The target was a tautomerase cis-CaaD-like domain-containing protein from the leotiomyceta fungi. Its site combined a helical stretch rich in glycine and hydrophobic residues, another helix bearing arginines, and nearby loops.

The target's sequence was: MPLWLIFHPEGTFETPQDKQALTADITSLYTGGGLPPFYVVVQFITQPLSHIFVGGKNPSPDKPFIRFAVDHLAVHFGDDGARKLRVINRLDDLIKPHVADKGYDWEFHIDETPRELWKINGFIPPPHGSEAEKTWAKENKASEWAGKP

The starting design, a 73-residue minibinder with two helices and a trailing loop, was: PRLSDMTDAEASALFDYLLPVLRRVERRRERAARRGASAEEIDALDAEIERLEERLRRIFDYQMGLDDEDAAQ

Co-folded model of the target and the binder:
């Protein structure tokens, strides 16, 4: 369900401990909500400072810029502004200790992908809250299930 | 108290409080199973886990905009 692409310059998130700390917080959020652990994909993409432009300029080495591209597959808010605000506030609270405490600038956004455009190992993922999703969470793997479209 | 009556900060605080509690009960269940605990003890731990999971799930769905509106279909 969640894909997190974390674009960061060299010199940030360089240690396994830094990567692991952020990844643990992300993973705990979604698995605490009952999602299968294997749904949570976090990828750190290290970039040279010279490859990052904000407002047409490279950020200062003293103020690195971190960009989070988050995709929530099978989530659709429509015009529900209150739900959107709850989501971005929750993710902001999760991200902030890992960037603000280090003096970094950061920006994130959340894309939505319809459930119908999502597959894992050739399987269509089950509806959220279904018994099949609970089985996938317990087994930590995708498997065949009834009631597919 | 309804989740809709909570601020985002209150909901996040409750989630952050309950998750470690769930993880601790899960570890107790695992240890109990390894030592061959009675079915009654395992069932009690499983019931507590289920209660905690449901509470955490409701907060998560509320904050992520996944509340039961679509699940009722």
């Amino acid at each position: 369900m969640p894909l997190w692409l974390i674009f960061h310059p060299e010199g940030t998130f360089e240690t396994p401990q830094d990567k692991q700390a952020l990844t643990a917080d992300i993973t705990s959020l979604y698995t605490g909500g009952g999602l299968p652990p294997f749904y949570v994909v976090v990828q750190f993409i290290t970039q040279p400072l010279s490859h990052i432009f904000v407002g047409g300029k490279n950020p200062s080495p003293d103020k690195p810029f971190i960009r989070f591209a988050v995709d929530h597959l099978a989530v659709h808010f429509g015009d529900d502004g209150a739900r959107k605000l709850r989501v971005i506030n929750r993710l902001d609270d999760l991200i902030k200790p890992h960037v603000a405490d280090k003096g970094y600038d950061w920006e994130f956004h959340i894309d939505e992908t319809p459930r119908e455009l999502w597959k894992i190992n050739g399987f269509i993922p089950p509806p959220h809250g279904s018994e099949a999703e609970k089985t996938w969470a317990k087994e930590n793997k995708a498997s065949e299930w009834a009631g597919k479209p | 108290p309804r989740l809709s009556d909570m601020t985002d900060a209150e909901a996040s605080a409750l989630f952050d409080y309950l998750l470690p509690v769930l993880r601790r009960v899960e570890r107790r269940r695992e240890r109990a199973a390894r030592r061959g605990a009675s079915a009654e003890e395992i069932d009690a731990l499983d019931a507590e886990i289920e209660r905690l999971e449901e509470r955490l799930r409701r907060i998560f769905d509320y904050q992520m905009g996944l509340d039961d509106e679509d699940a009722a279909q």

Every structure and binding outcome here was predicted by computer, and none was measured. Each mutant was built from, and compared with, the best design so far, which I'll call the reference.

The first mutant changed the binder's arginine 23 to leucine, arginine 57 to leucine, phenylalanine 60 to leucine and aspartate 61 to histidine. Arg23 and Asp61 had hydrogen-bonded to target Thr31 and His128 respectively, Arg57 had grazed target Gly32 and Gly33, and Phe60 had nestled against target Leu29, Tyr30, Gly33 and Leu35. The set was predicted to be highly unfavorable for binding. No reliable bound structure emerged, and no single swap could be blamed.

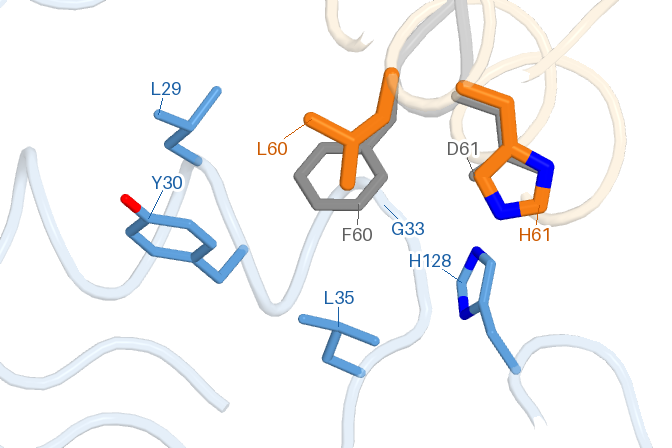
Phenylalanine 60 to leucine and aspartate 61 to histidine are overlaid on the reference pose, old side chains gray and new ones orange, with target Leu29, Tyr30, Gly33, Leu35 and His128 in blue. Dashes in these pictures mark polar contacts in a single prediction; the description keeps to bonds found in a majority of the models.

Next, phenylalanine 60 to serine alone replaced that second-helix ring beside target Leu29 and Tyr30. Honestly, this mutant looked like a big step backward in predicted binding. It could not be placed with confidence, probably because a small polar side chain could not cover the hydrophobic patch.

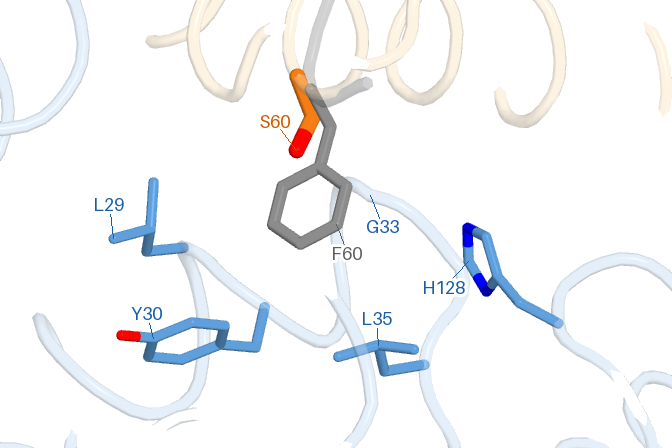
Phenylalanine 60 to serine is shown with target Leu29, Tyr30, Gly33 and Leu35.

Then came arginine 23 to glutamate with leucine 66 to lysine. Arg23 had reached target Thr31 from the first helix, while Leu66, in the loop, had rested on target Val75 and His128. On the matter of this pair, predicted binding suffered. Glu23 found no lasting partner, and Lys66 only brushed target His76 and Arg83. Losing either the hydrogen bond or the nonpolar packing may have been responsible.

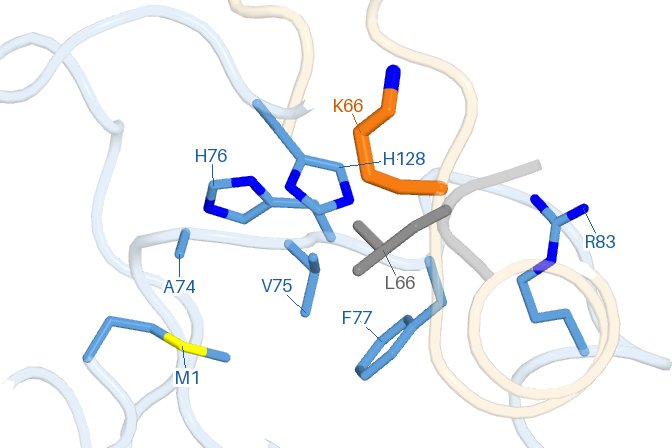
Leucine 66 to lysine is shown with target Val75, His76, Arg83 and His128.

Another mutant combined aspartate 8 to asparagine, phenylalanine 15 to leucine, tyrosine 62 to arginine and glutamine 63 to tyrosine. Asp8 and Tyr62 had touched target Arg86, Phe15 had covered target Leu29 and Gly32, and Gln63 had hydrogen-bonded to target Arg90. Relative to the reference, the combination was expected to be very detrimental to binding. It yielded no trustworthy pose, perhaps because contacts with both target helices were disturbed at once.

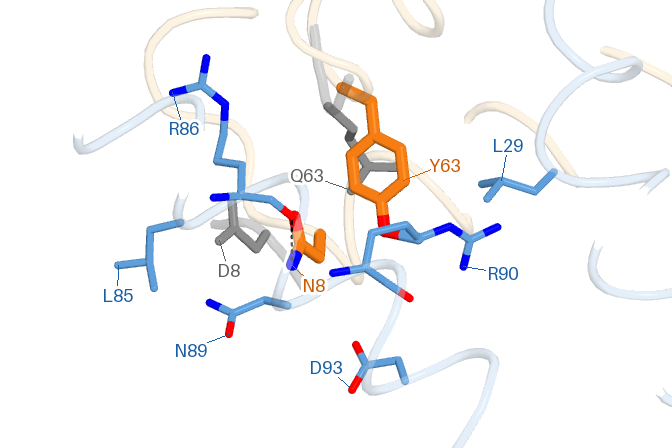
Glutamine 63 to tyrosine and aspartate 8 to asparagine appear with target Arg86, Asn89 and Arg90.

Leucine 56 to phenylalanine enlarged a second-helix residue that had skimmed target Gly32 and Gly33. With this swap engineered in, the target was predicted to find the binder a far looser partner. The complex was left uncertain; possibly the ring had no room so close to the target's backbone.

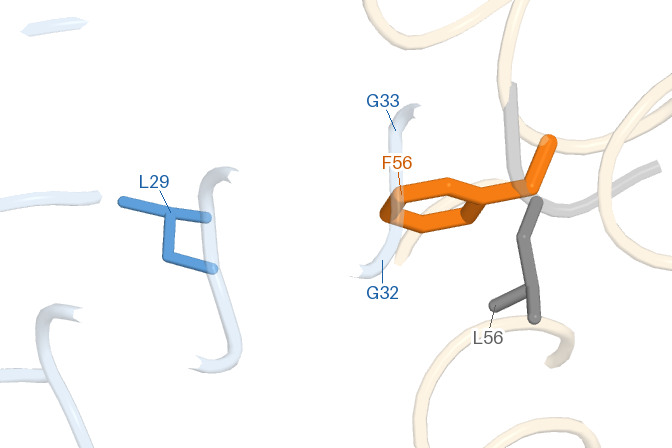
Leucine 56 to phenylalanine is shown with target Leu29, Gly32 and Gly33.

Serine 12 to alanine came with aspartate 67 to leucine. Ser12 had grazed target Arg90, and Asp67 had formed a salt bridge from the loop to target Arg83. Under these swaps, the modelled interaction was essentially undisturbed, and the reference stayed. Ala12 settled against Arg90, while Leu67 only brushed target Arg83 and Arg86. Either the bridge mattered little, or a gain offset its loss.

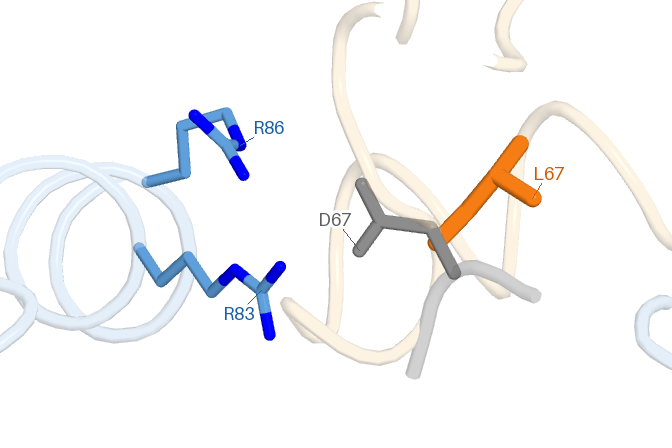
Aspartate 67 to leucine is shown with target Arg83 and Arg86.

The next mutant carried arginine 57 to phenylalanine, tyrosine 62 to isoleucine, glutamine 63 to serine and leucine 66 to glycine. In that order, the old residues had met the target at Gly32 and Gly33 (lightly), at Arg86, at Arg90, and at Val75 and His128. These swaps were computed to be strongly unfavorable for binding. No dependable pose remained, plausibly because so much packing surface had been trimmed together.

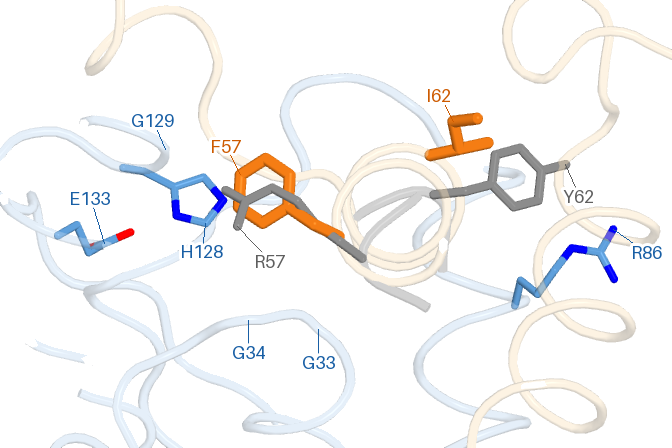
Arginine 57 to phenylalanine and tyrosine 62 to isoleucine appear with target Gly33, Arg86 and His128.

Aspartate 16 to lysine reversed a first-helix charge that had been paired with target Arg90. Honestly, the mutant looked like an improvement in predicted binding, and it became the reference. Lys16 formed a salt bridge with target Asp93 instead, although binder Asp8 and Met64 lost their packing on target Arg86 and Leu29 respectively. The longer lysine may have reached a better-placed partner.

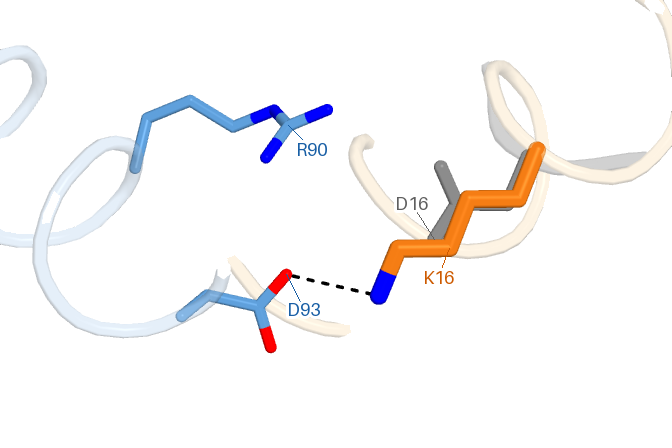
Aspartate 16 to lysine is shown with target Arg90 and Asp93.

With Lys16 in place, aspartate 67 to asparagine neutralized the loop residue that had bridged to target Arg83. As for this swap, predicted binding was about unaffected, and it was not kept. Asn67 made only glancing contact with Arg83, suggesting that this bridge was dispensable.

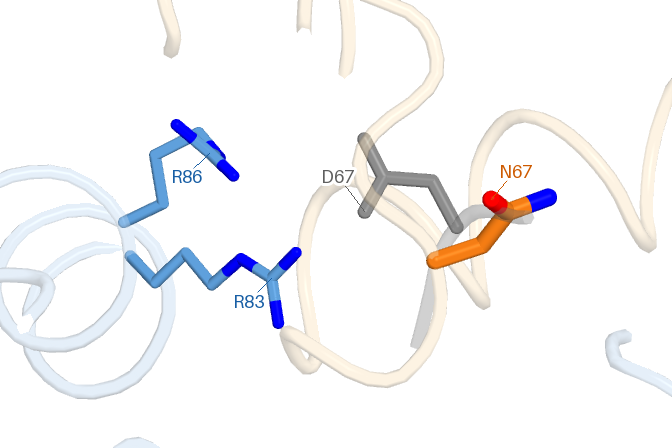
Aspartate 67 to asparagine is shown with target Arg83 and Arg86.

Back in the first helix, serine 12 to threonine came with alanine 13 to glycine. Ser12 had skimmed target Arg90 and Asp93, while Ala13 had made no consistent contact. Relative to the reference, the pair was predicted to be beneficial for binding, and both were carried forward. Thr12 packed against Arg90, Gly13 stayed uninvolved, and binder Met64 gained contact with target Val87. Threonine's extra methyl group may have helped, but it was never tested alone.

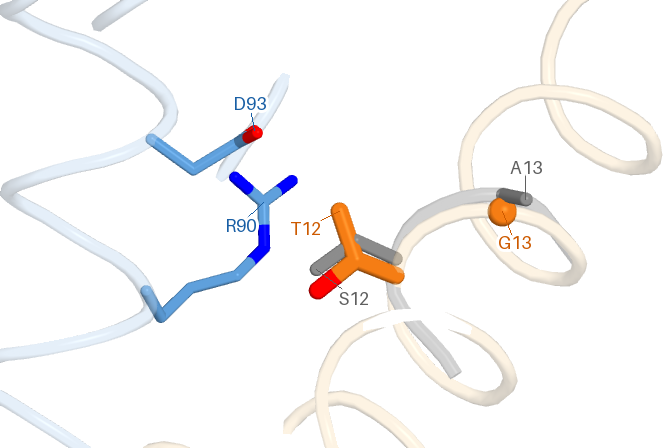
Serine 12 to threonine and alanine 13 to glycine appear with target Arg90 and Asp93.

Then came lysine 16 to tryptophan, leucine 19 to valine, aspartate 61 to asparagine and glutamine 63 to glutamate. On the target, Lys16 had engaged Asp93, Leu19 had covered Ser28 and Gly32, Asp61 had bonded to His128, and Gln63 to Val87 and Arg90. With these built in, the target was expected to find the binder a looser partner. Trp16 lay on target Ser28, Leu29 and Arg90, Asn61 kept its bond, and Glu63 formed a salt bridge with Arg90. But Val19 scarcely reached Gly32, and binder Met64 left Val87 and Arg90. Such losses, along with the Asp93 bridge, apparently outweighed the gains.

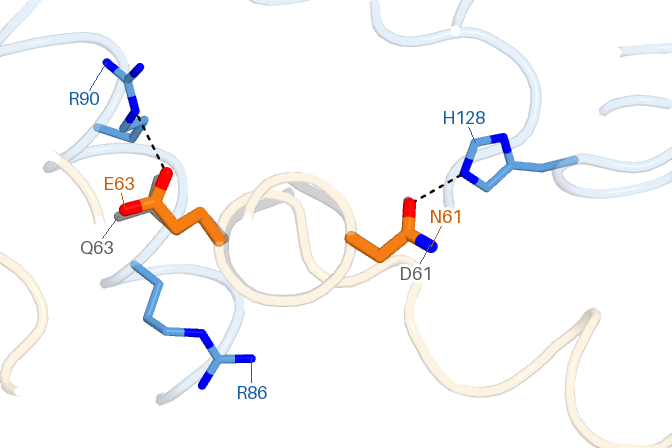
Glutamine 63 to glutamate and aspartate 61 to asparagine appear with target Arg86, Arg90 and His128.

Leucine 19 to alanine shortened the first-helix side chain that had lain over target Ser28 and Gly32. Due to this swap, the modelled interaction was undermined. Ala19 held no stable contact, presumably because a methyl group could not reach that shallow surface.

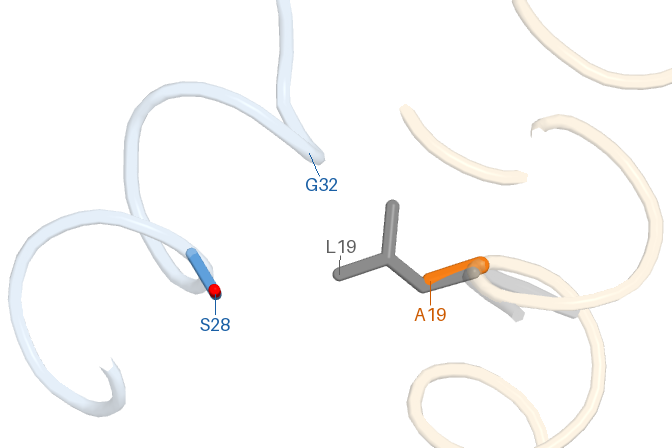
Leucine 19 to alanine is shown with target Ser28 and Gly32.

Another mutant joined alanine 11 to isoleucine, leucine 66 to isoleucine, aspartate 67 to alanine and glutamine 73 to aspartate. Ala11 and Gln73 had lacked regular partners, Leu66 had touched target Val75 and His128, and Asp67 by then only grazed target Arg83. The set was predicted to be favorable for binding, and it became the reference. Ile66 rested on His128, Ala67 brushed target Arg83 and Arg86, and Ile11 and Asp73 remained unengaged. These contacts did not explain the gain.

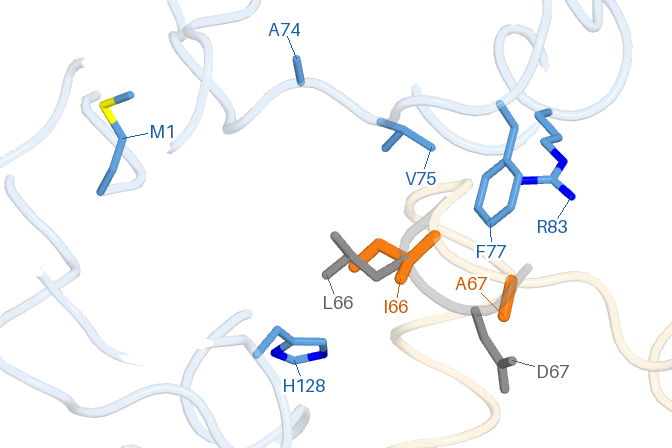
Leucine 66 to isoleucine and aspartate 67 to alanine appear with target Val75, Arg83 and His128.

Phenylalanine 60 to arginine was paired with aspartate 68 to phenylalanine. Phe60 had occupied the target's hydrophobic patch, and Asp68 had bridged to target Arg83 while lying near the like-charged target Asp80. Honestly, this looked like a major step backward in computed binding. No convincing pose appeared. A charge on that patch was a likely cause, though the loop swap could have contributed.

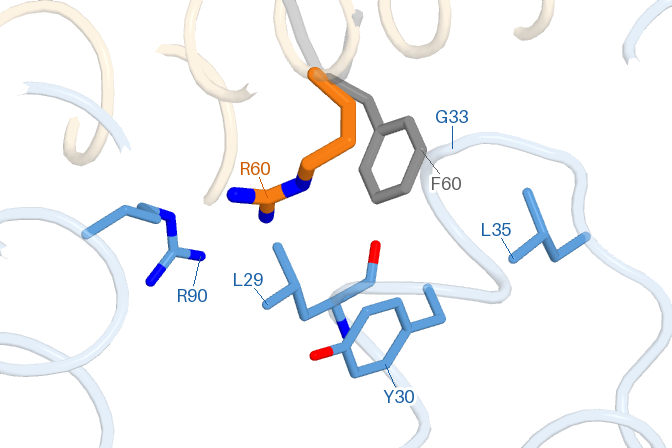
Phenylalanine 60 to arginine is overlaid on the reference pose with target Leu29, Tyr30, Gly33 and Leu35.

Phenylalanine 60 to leucine, now on its own, put an aliphatic side chain where the ring had met target Leu29, Tyr30, Gly33 and Leu35. On the matter of this swap, predicted binding suffered badly. Leu60 kept the other contacts but missed Leu35, and binder Met64 picked up target Leu91. Being hydrophobic was apparently insufficient without the ring's reach and flat face.

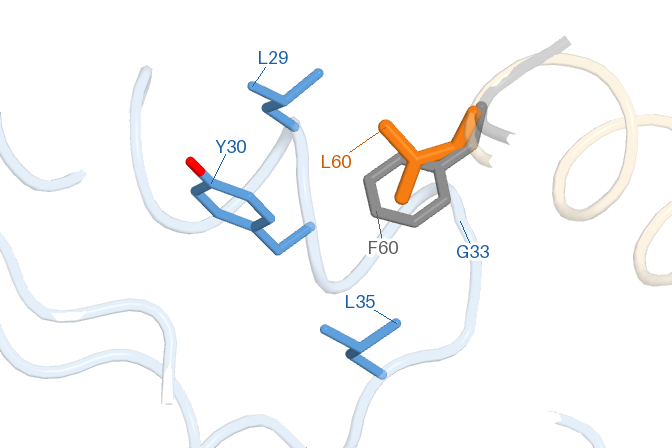
Phenylalanine 60 to leucine is shown with target Leu29, Tyr30, Gly33 and Leu35.

Phenylalanine 60 to tyrosine, at that same patch, came with alanine 67 to serine, where Ala67 had skimmed target Arg83 and Arg86. Relative to the reference, the pair was predicted to be roughly neutral for binding, and neither was kept. Tyr60 preserved the ring's contacts, including target Leu35, and Ser67 made a backbone hydrogen bond with Arg86. This fitted the idea that the patch preferred an aromatic ring.

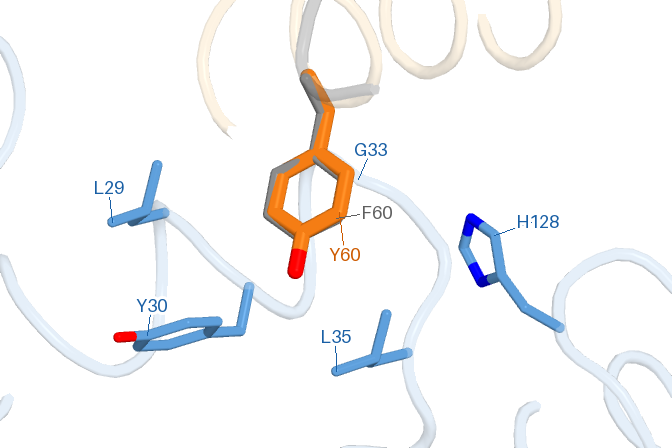
Phenylalanine 60 to tyrosine is shown with target Leu29, Tyr30, Gly33 and Leu35.

Next were aspartate 61 to glycine, glutamine 63 to asparagine, isoleucine 66 to valine and alanine 67 to histidine. Asp61 and Ile66 had engaged target His128, Gln63 had bonded to target Val87 and Arg90, and Ala67 had grazed target Arg83 and Arg86. With these engineered in, the target was predicted to find the binder a much looser partner. Asn63 bonded to Arg86 instead, Gly61 and Val66 made only faint contacts, and His67 had no steady partner. Binder Phe60 also slipped off target Leu29, and binder Gly65 lost its backbone bond to Arg83, suggesting that the whole segment had shifted.

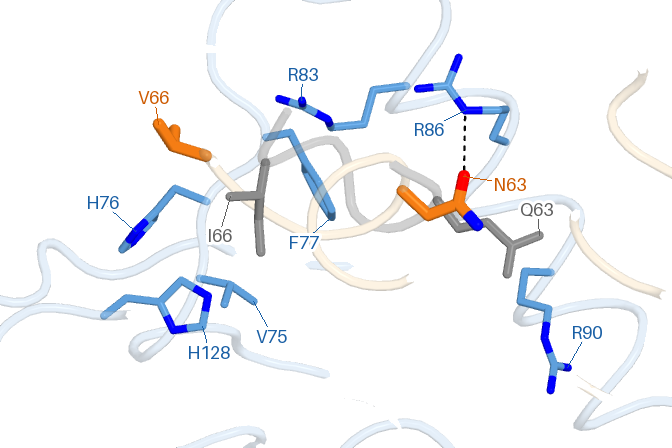
Glutamine 63 to asparagine and isoleucine 66 to valine appear with target His76, Arg86, Arg90 and His128.

Leucine 19 to aspartate came with alanine 67 to valine. Leu19 had covered target Ser28 and Gly32, and Ala67 had brushed target Arg83 and Arg86. Due to these swaps, the predicted interaction was undermined. Val67 made a backbone hydrogen bond with Arg86, but Asp19 hardly touched the target, and binder Arg23 lost its bond to target Thr31. Given the earlier alanine result at 19, losing leucine seemed the likelier cause.

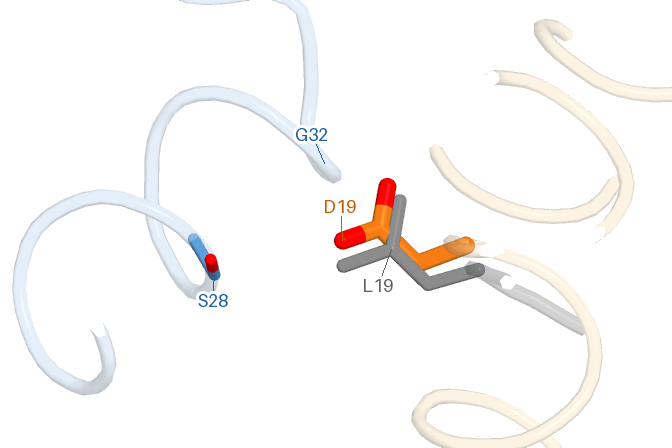
Leucine 19 to aspartate is shown with target Ser28 and Gly32.

The best design overall carried Ile11, Thr12, Gly13, Lys16, Ile66, Ala67 and Asp73. It was predicted to bind far better than the start, with a confidently modelled interface.

Its sequence was: PRLSDMTDAEITGLFKYLLPVLRRVERRRERAARRGASAEEIDALDAEIERLEERLRRIFDYQMGIADEDAAD

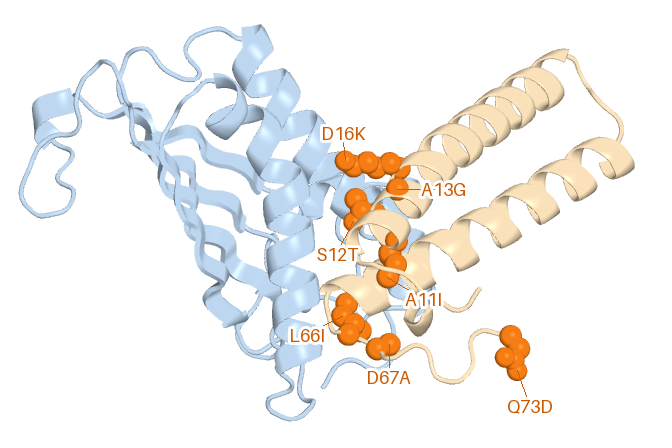
The whole final complex is shown with the target pale blue, the binder pale orange and the side chains that differ from the start as orange spheres.

So what did this target want? Above all, the predictions favored an aromatic ring at binder position 60, phenylalanine or apparently tyrosine, spanning target Leu29, Tyr30, Gly33 and Leu35. Beside it they favored leucine at binder position 19 over target Ser28 and Gly32, with binder Phe15 and Arg23 as neighbors that were never tested singly.

Toward the target's charged helix, they favored lysine at binder position 16, facing target Asp93, and possibly threonine at 12, against target Arg90. The best design also kept the hydrogen bonds of its Asp61, Tyr62, Gln63 and Gly65, and nonpolar side chains at 64 and 66, though their individual worth was not isolated. Binder position 67 seemed tolerant. The predictions argued against serine, leucine or arginine at 60, a bulky ring at 56, a short or charged residue at 19, and changing several contacts at once where the second helix met the loop.